# Minibinder variants against 2,3,4,5-tetrahydropyridine-2,6-dicarboxylate N-acetyltransferase

The binder covers a surface made of one helix face, the loop leading into that helix, a strand and a neighbouring loop with two consecutive prolines. This patch, a mix of nonpolar and charged side chains, belongs to 2,3,4,5-tetrahydropyridine-2,6-dicarboxylate N-acetyltransferase from Hyphomicrobiales. The 72-residue minibinder meets it with its second and third helices and the loop between them. All structures and binding effects here are computed, and only experiments could confirm them.

Target sequence: MKTLLHRLRSGRNPHNETRLHLAKMVKTHGFSIGSYSYGRPKVRFPEAGRHLTIGRYCSIADRVEILLGGGHRLDWVTTYPFAAMGGLWPGVEAPADYHASRGDVTIGSDVWLGSGCMILSGVTIGHGAVVGAHAVVSRDVPPYAIVAGNPARVIRHRFDPEHVVALLETAWWDLPPEAVHALVPLLQSDRIDDLIAAARAARAGGVAGGA

Starting binder: MTDAEKRDRIRQLVAEEKAKGNVDPLSLILLKILVIFSDIDPDYVREVIAVLKRRGFKNAEVYEAIRELYGV

Modelled complex:
């Protein structure tokens, strides 16, 4: 018998897995949340009819918010949502495209979302990107870029383009978990060329003998 | 021509080069980064162009469109 105390202490999510935090939303809305990402982002407006993708191995800090909707039309005479105020305005119907959303949110793999950052609707965050604490991301973030501020802007790139493209080509986060495990000593280092070579070898030798 | 139209032009040209077999997989990744993402430092774009050239990507129209899109 597993002790009740163990279950209460760890809950049902001892590794703080994002996919488990968002499991109800995944079931209800069909979001795609990758394995090994940790942290509990607050997803706002999940009923907006937009898709959320979060890749593998993301680090999601506290108080991160992701908006799928909640926008108001800035090109209409009013931003006030008359039709959404219940019975306060009898007979008011919602026009087409009543709620603004700039679209789906896609967050790649190996992304670090800093504490208190906000990801607006329609944003793509590339693999390996870093979002600084309290940043407000209203534009797409290139792979392996570091963004900060409100509005968030690229403040630098983590690696030169040859390394970025090689890392993206290896897509090491898509390797089987046992292969990723073998790469961990290199992943947790500055030995980028060694990691790339090892990841390439793992991809090339993937299911070879298993024919 | 708007930035979106410029990106669509590059996307179409790159797809044509891919269909002809004129772009290696790593160059294709770099070209997709430049097409998909807009907030890229001009100095970094120049580095990407240098890498594309070293890898043998030769389409001058694509290079011109990238330079126009990013002001480099």
């Amino acid at each position: 018998m597993k002790t009740l105390l163990h279950r209460l202490r760890s809950g049902r999510n001892p590794h703080n897995e994002t996919r488990l935090h968002l499991a109800k939303m995944v079931k209800t809305h069909g979001f795609s949340i990758g394995s090994y990402s940790y942290g509990r982002p607050k997803v706002r407006f999940p009923e907006a009819g937009r898709h959320l993708t979060i890749g593998r191995y993301c680090s999601i800090a506290d108080r991160v918010e992701i908006l799928l909707g909640g926008g108001h039309r800035l090109d209409w005479v009013t931003t006030y949502p008359f039709a959404a105020m219940g019975g306060l305005w009898p007979g008011v119907e919602a026009p087409a495209d009543y709620h603004a959303s700039r679209g789906d949110v896609t967050i790649g793999s190996d992304v670090w979302l800093g504490s208190g950052c906000m990801i607006l609707s329609g944003v793509t965050i590339g693999h390996g990107a870093v979002v600084g604490a309290h940043a407000v991301v209203s534009r797409d973030v290139p792979p392996y870029a570091i963004v900060a501020g409100n509005p968030a802007r690229v403040i630098r790139h983590r690696f030169d383009p040859e390394h970025v493209v090689a890392l993206l080509e290896t897509a090491w986060w898509d390797l089987p978990p046992e292969a990723v495990h073998a790469l961990v000593p290199l992943l947790q280092s500055d030995r980028i060329d060694d990691l790339i070579a090892a990841a390439r070898a793992a991809r090339a030798g993937g299911v070879a003998g298993g024919a | 021509m708007t930035d979106a139209e410029k990106r669509d032009r590059i996307r179409q040209l790159v797809a044509e080069e891919k269909a002809k077999g004129n772009v290696d997989p790593l160059s294709l990744i770099l070209l997709k980064i430049l097409v998909i993402f807009s907030d890229i430092d001009p100095d970094y774009v120049r580095e990407v162009i240098a890498v594309l050239k070293r890898r043998g990507f030769k389409n001058a129209e694509v290079y011109e469109a990238i330079r126009e899109l990013y002001g480099v």

Every mutation is in the binder. Each trial is built on and compared with the reference, the best design so far, which at first is the starting binder.

## 1. D8E+Y44W

Binder D8, in helix 1, has no lasting contact with the target. Y44, in helix 3, lies against target H157, D160 and P161 and hydrogen-bonds to the backbone of F159.

Predicted binding is greatly improved, and this variant becomes the reference. W44 keeps the tyrosine's contacts and also reaches target V164. In the binder loop, D39 picks up target R153, while I40 and the D41 backbone engage target H157. Binder I33 loses target L168. The larger indole probably fills the site better while still donating a hydrogen bond. E8 remains out of contact, which makes W44 the likelier cause, although the trial does not separate the two.

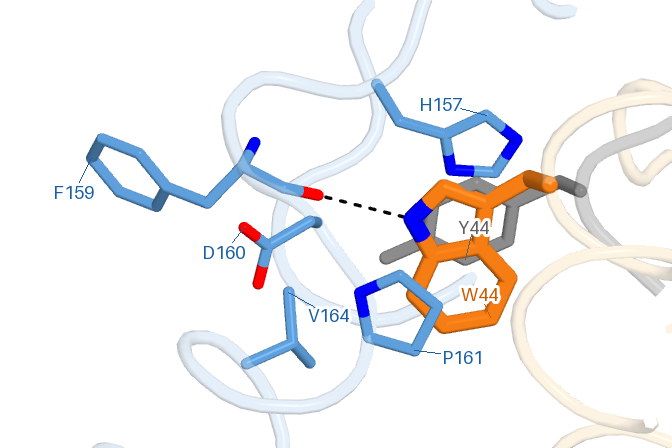
Y44W beside target H157, F159, D160, P161 and V164, with the old side chain in gray, the new one in orange and target residues in blue. These views use one predicted model apiece and draw its polar contacts as dashes; the text follows the consensus of the predictions, so the two can differ.

## 2. S38Y+W44R

S38, in the binder loop, hydrogen-bonds to target R139. W44 sits among target H157, D160, P161 and V164 and bonds to the F159 backbone.

The pair underperforms badly in silico and is dropped. Y38 finds no stable partner. R44 keeps the F159 bond but misses V164, and the loop contacts gained in trial 1 disappear. A flexible, charged side chain may be a poor substitute for a broad ring, though losing the serine's bond could also contribute.

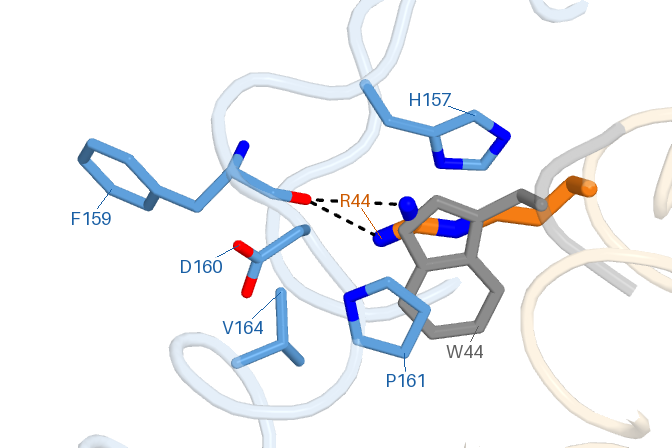
W44R with target H157, F159, D160, P161 and V164.

## 3. F37L+D41Q

Both positions are in the binder loop. F37 covers target D140, V141, P142 and P143, and D41 makes a backbone hydrogen bond to target H157.

Predicted affinity is far lower, so the reference stands. The variant cannot be placed reliably on the target, leaving its contacts unknown. Aromatic rings stack well against prolines, and leucine may cover them less effectively, but either mutation could be responsible.

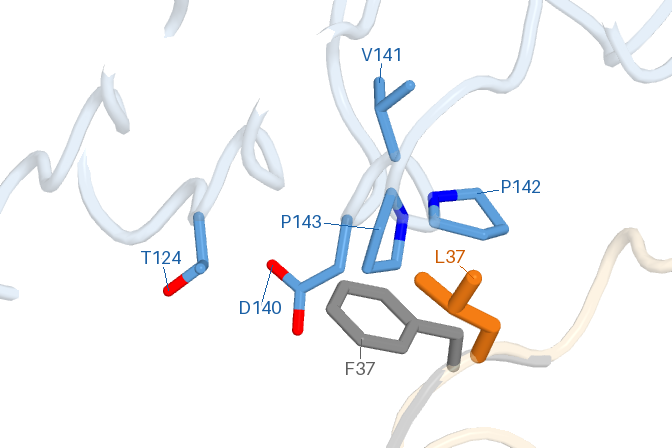
F37L, with the variant overlaid on the reference pose, near target T124, D140, V141, P142 and P143.

## 4. E47K

E47, in binder helix 3, rests against target P161.

The charge reversal is predicted to be deleterious and is not kept. K47 still touches P161 and adds a salt bridge to target D160, while binder I40 loses target H157. The new ion pair may not make up for a disturbance of the loop.

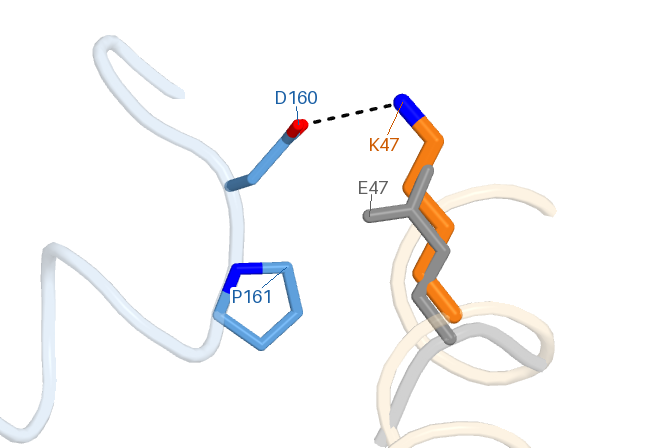
E47K next to target D160 and P161.

## 5. D39A+R54D

Binder loop residue D39 contacts target R153 and V154 and hydrogen-bonds to the V154 backbone. R54, in helix 3, forms a salt bridge with target E162.

This variant is predicted to bind much more weakly and is set aside. A39 only grazes target D140, P142 and V154, D54 has no persistent contact, and binder I40 again loses target H157. Removing two polar links probably explains the result, perhaps along with repulsion between D54 and E162. Their separate costs are unknown.

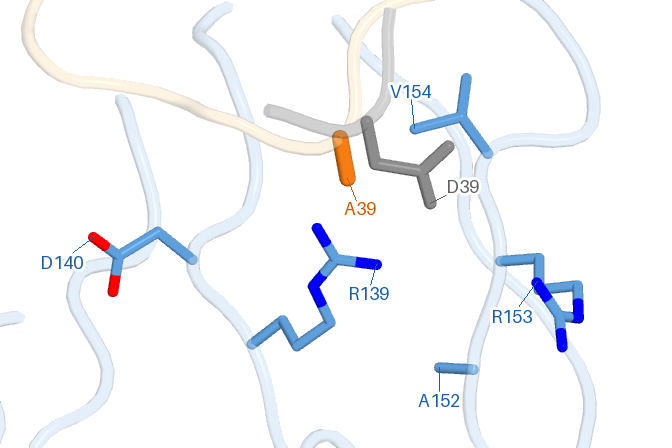
D39A among target R139, D140, A152, R153 and V154.

## 6. L30Q

L30, in binder helix 2, lies across target P161 and V165.

Predicted binding is sharply reduced, and leucine stays. Q30 retains only V165, and the contact between binder I40 and target H157 is lost. The likely problem is a polar amide on a nonpolar patch, where it sheds water without gaining a hydrogen bond in return.

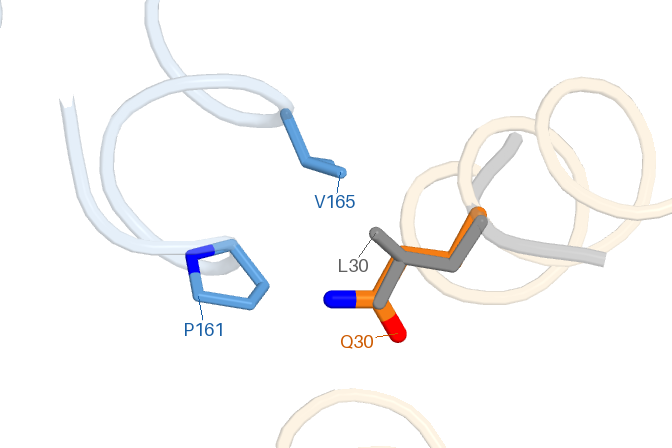
L30Q facing target P161 and V165.

## 7. W44F+V51K

W44 touches target H157, D160, P161 and V164 and donates its hydrogen bond to F159. V51, further along binder helix 3, touches target E162.

In silico, the combination underperforms by a wide margin and is discarded. No dependable binding arrangement emerges. Phenylalanine is smaller than tryptophan and has no side-chain donor for the F159 backbone, which is a plausible cause, but an effect of K51 cannot be excluded.

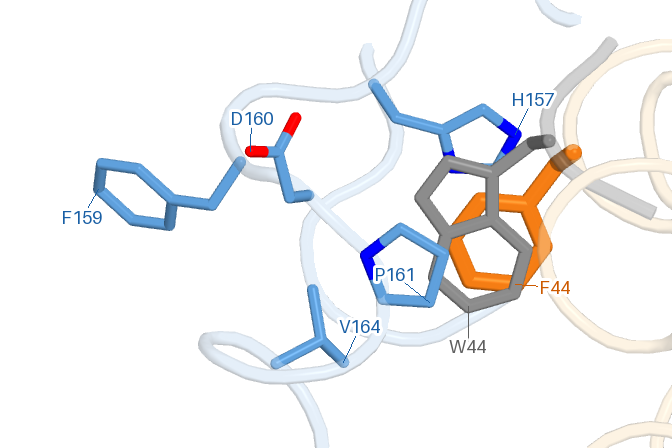
W44F with target H157, F159, D160, P161 and V164.

## 8. V51Y

Here V51, the helix 3 residue against target E162, changes alone.

Predicted affinity is higher, and V51Y joins the reference. Y51 has the same single partner, E162, so the contacts do not show why. Its ring may cover more of the glutamate's nonpolar stem than valine can.

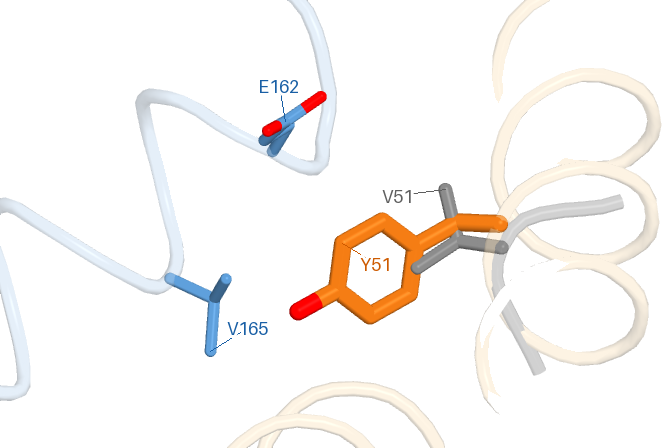
V51Y near target E162 and V165.

## 9. D41N+W44I

Binder D41 makes the loop's backbone hydrogen bond to target H157. W44 spans target H157, D160, P161 and V164 and bonds to F159.

Together the mutations are predicted to be strongly deleterious, and neither is retained. The modelled complex is too uncertain for contacts to be read. Isoleucine has neither the flat face nor the donor of tryptophan, which suggests a loss at position 44, although D41N may share the blame.

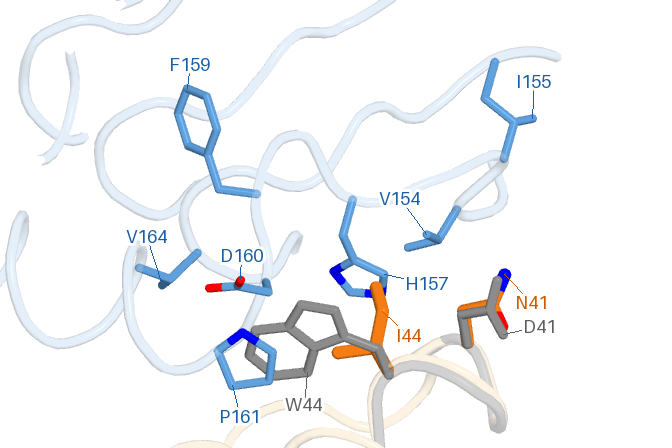
D41N+W44I, with the variant overlaid on the reference pose, near target V154, I155, H157, F159, D160, P161 and V164.

## 10. V48A

V48, in binder helix 3, is one of several residues surrounding target P161.

The alanine variant is predicted to bind more tightly and becomes the reference. A48 still touches P161. Binder Y51 now reaches target V165, and binder I29 recovers the contacts with target L168 and E169 that it has in the starting design. A smaller side chain may let both helices settle more closely, and alanine also favors a helix more than valine does.

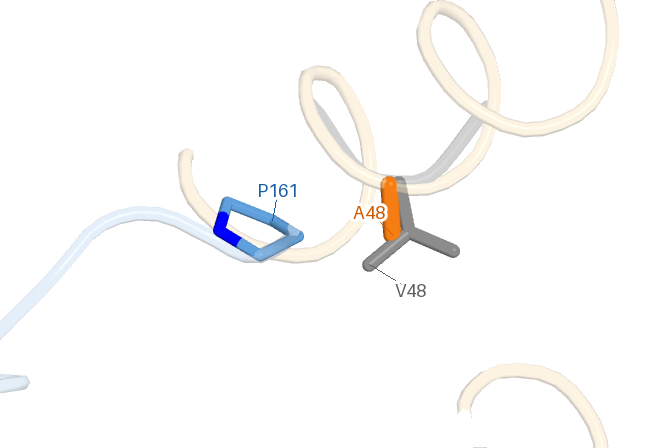
V48A against target P161.

## 11. E47K

E47 still rests on target P161, now in a reference that carries A48 and Y51.

Predicted binding is greatly reduced in this background, so E47 remains. As in trial 4, K47 keeps P161 and pairs with target D160, while binder I40 loses target H157. The repeat suggests that the cost is not peculiar to one background, but the contacts do not explain why it is larger here.

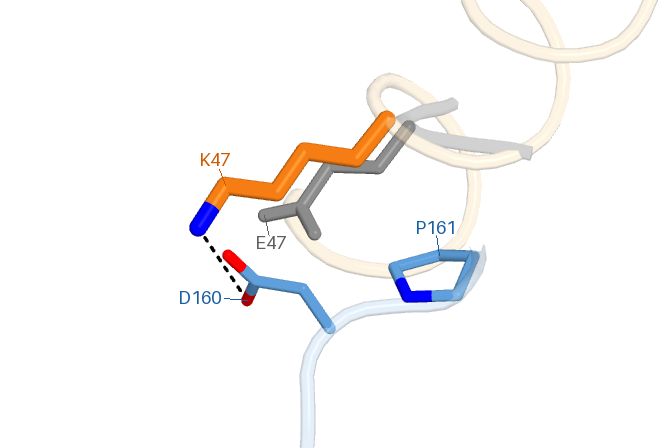
E47K with target D160 and P161.

## 12. E47Q

This mutation removes the charge from E47, beside target P161, while roughly preserving its shape.

It is predicted to be neutral, and the reference is retained. Q47 contacts P161 just as glutamate does, which suggests that the negative charge is dispensable.

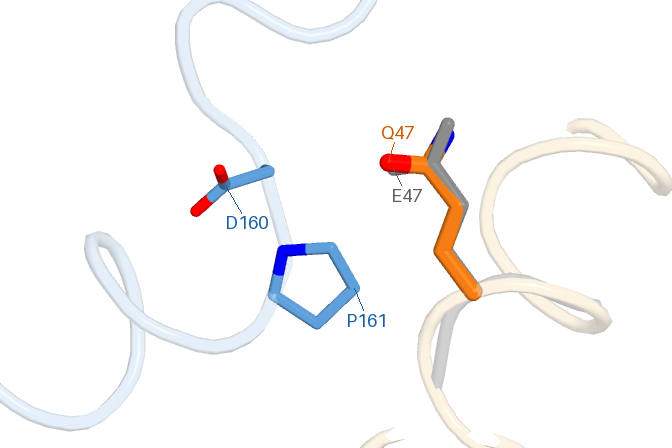
E47Q beside target D160 and P161.

## 13. E47R

The same glutamate against target P161 is replaced by arginine.

Predicted binding is essentially unchanged, and the reference keeps E47. R47 touches P161 and forms a salt bridge with target D160. Positive charge alone therefore seems not to explain the lysine results. Arginine leaves binder I40 on target H157, which may be the relevant difference.

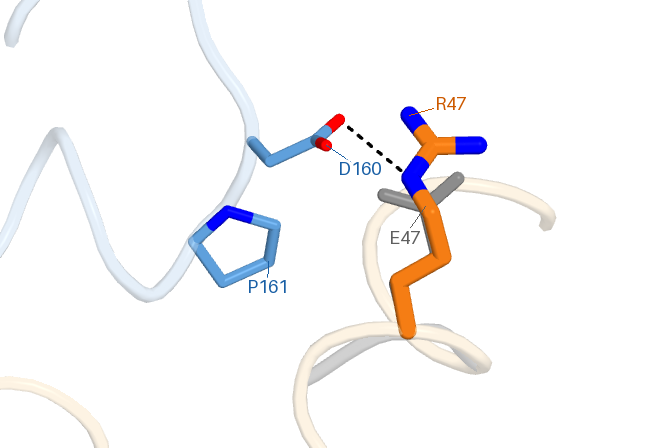
E47R near target D160 and P161.

## 14. I40N

I40, in the binder loop, leans on target H157.

The variant has lower predicted affinity and is not carried forward. N40 touches target P142 and H157 and hydrogen-bonds to the histidine. However, binder D39 loses its packing against target R139 and its bond to the V154 backbone, and binder D41 loses its backbone bond to H157. The new hydrogen bond appears to come at the expense of the surrounding network.

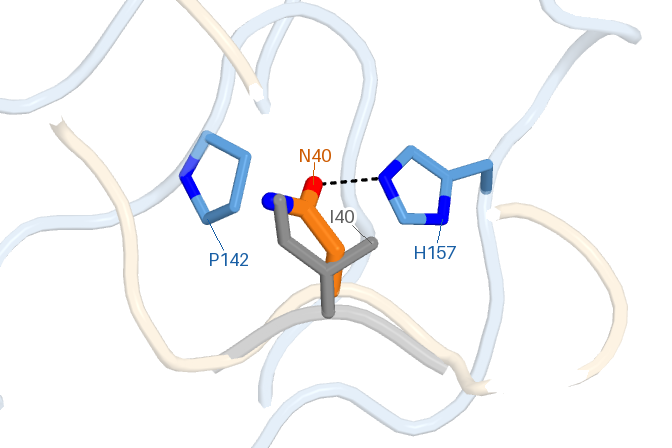
I40N with target P142 and H157.

## 15. D39I

In the current reference, binder D39 contacts target R139, R153 and V154, with a salt bridge to R139 and a hydrogen bond to the V154 backbone.

Isoleucine underperforms in silico, so the reference holds. I39 lies against target P142 and H157 instead, and binder I40 shifts from H157 to V154. Binder D41 loses its bond to H157, and Y51 loses target V165. Without the carboxylate, the loop seems to settle in a less favorable position.

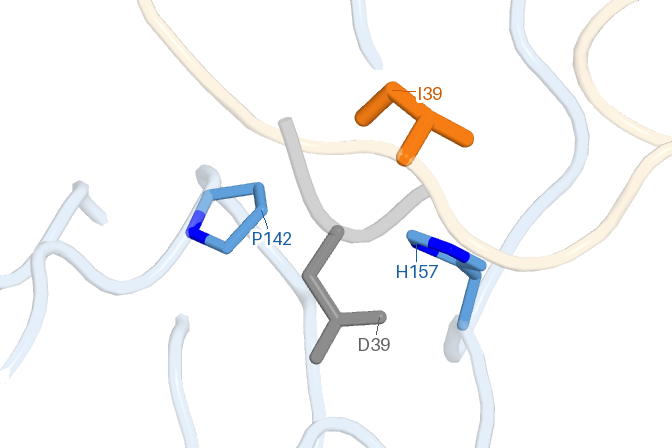
D39I, with the reference binder overlaid on the variant's pose, near target P142 and H157.

## The best design

The best design overall is the one from trial 10, which carries D8E+Y44W+V48A+V51Y. Its predicted binding is greatly improved over the start, and its interface is modelled with confidence.

Final binder: MTDAEKRERIRQLVAEEKAKGNVDPLSLILLKILVIFSDIDPDWVREAIAYLKRRGFKNAEVYEAIRELYGV

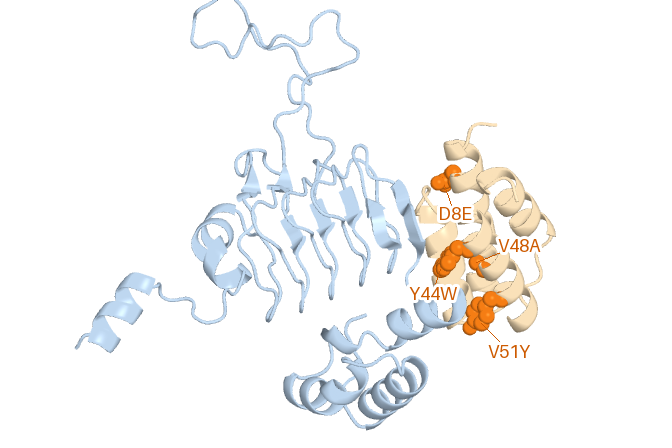
The whole final complex, with the target in pale blue, the binder in pale orange and side chains that differ from the start as orange spheres.

## What this target wants from a binder

On binder helix 3, the predictions favor tryptophan at 44, where a broad ring can reach target V164 and donate a hydrogen bond to the F159 backbone. They also favor a small residue at 48 against target P161, and tyrosine at 51 over target E162 and V165. Position 47 accepts glutamate, glutamine or arginine, but lysine is disfavored.

On helix 2, the modelled interface is nonpolar. L30 is strongly preferred to glutamine on target P161 and V165. Binder L26, I29 and I33 extend that surface but are untested.

In the binder loop, the predictions favor aspartate at 39, linked to target R139 and the V154 backbone, and nonpolar isoleucine at 40 against target H157. Keeping binder F37, S38, D41 and R54 is prudent, although each is changed only alongside another mutation. The same caveat applies to avoiding arginine, phenylalanine and isoleucine at 44.

Across the site, the predictions disfavor adding a salt bridge or hydrogen bond when doing so disturbs the loop's existing contacts with target V154 or H157.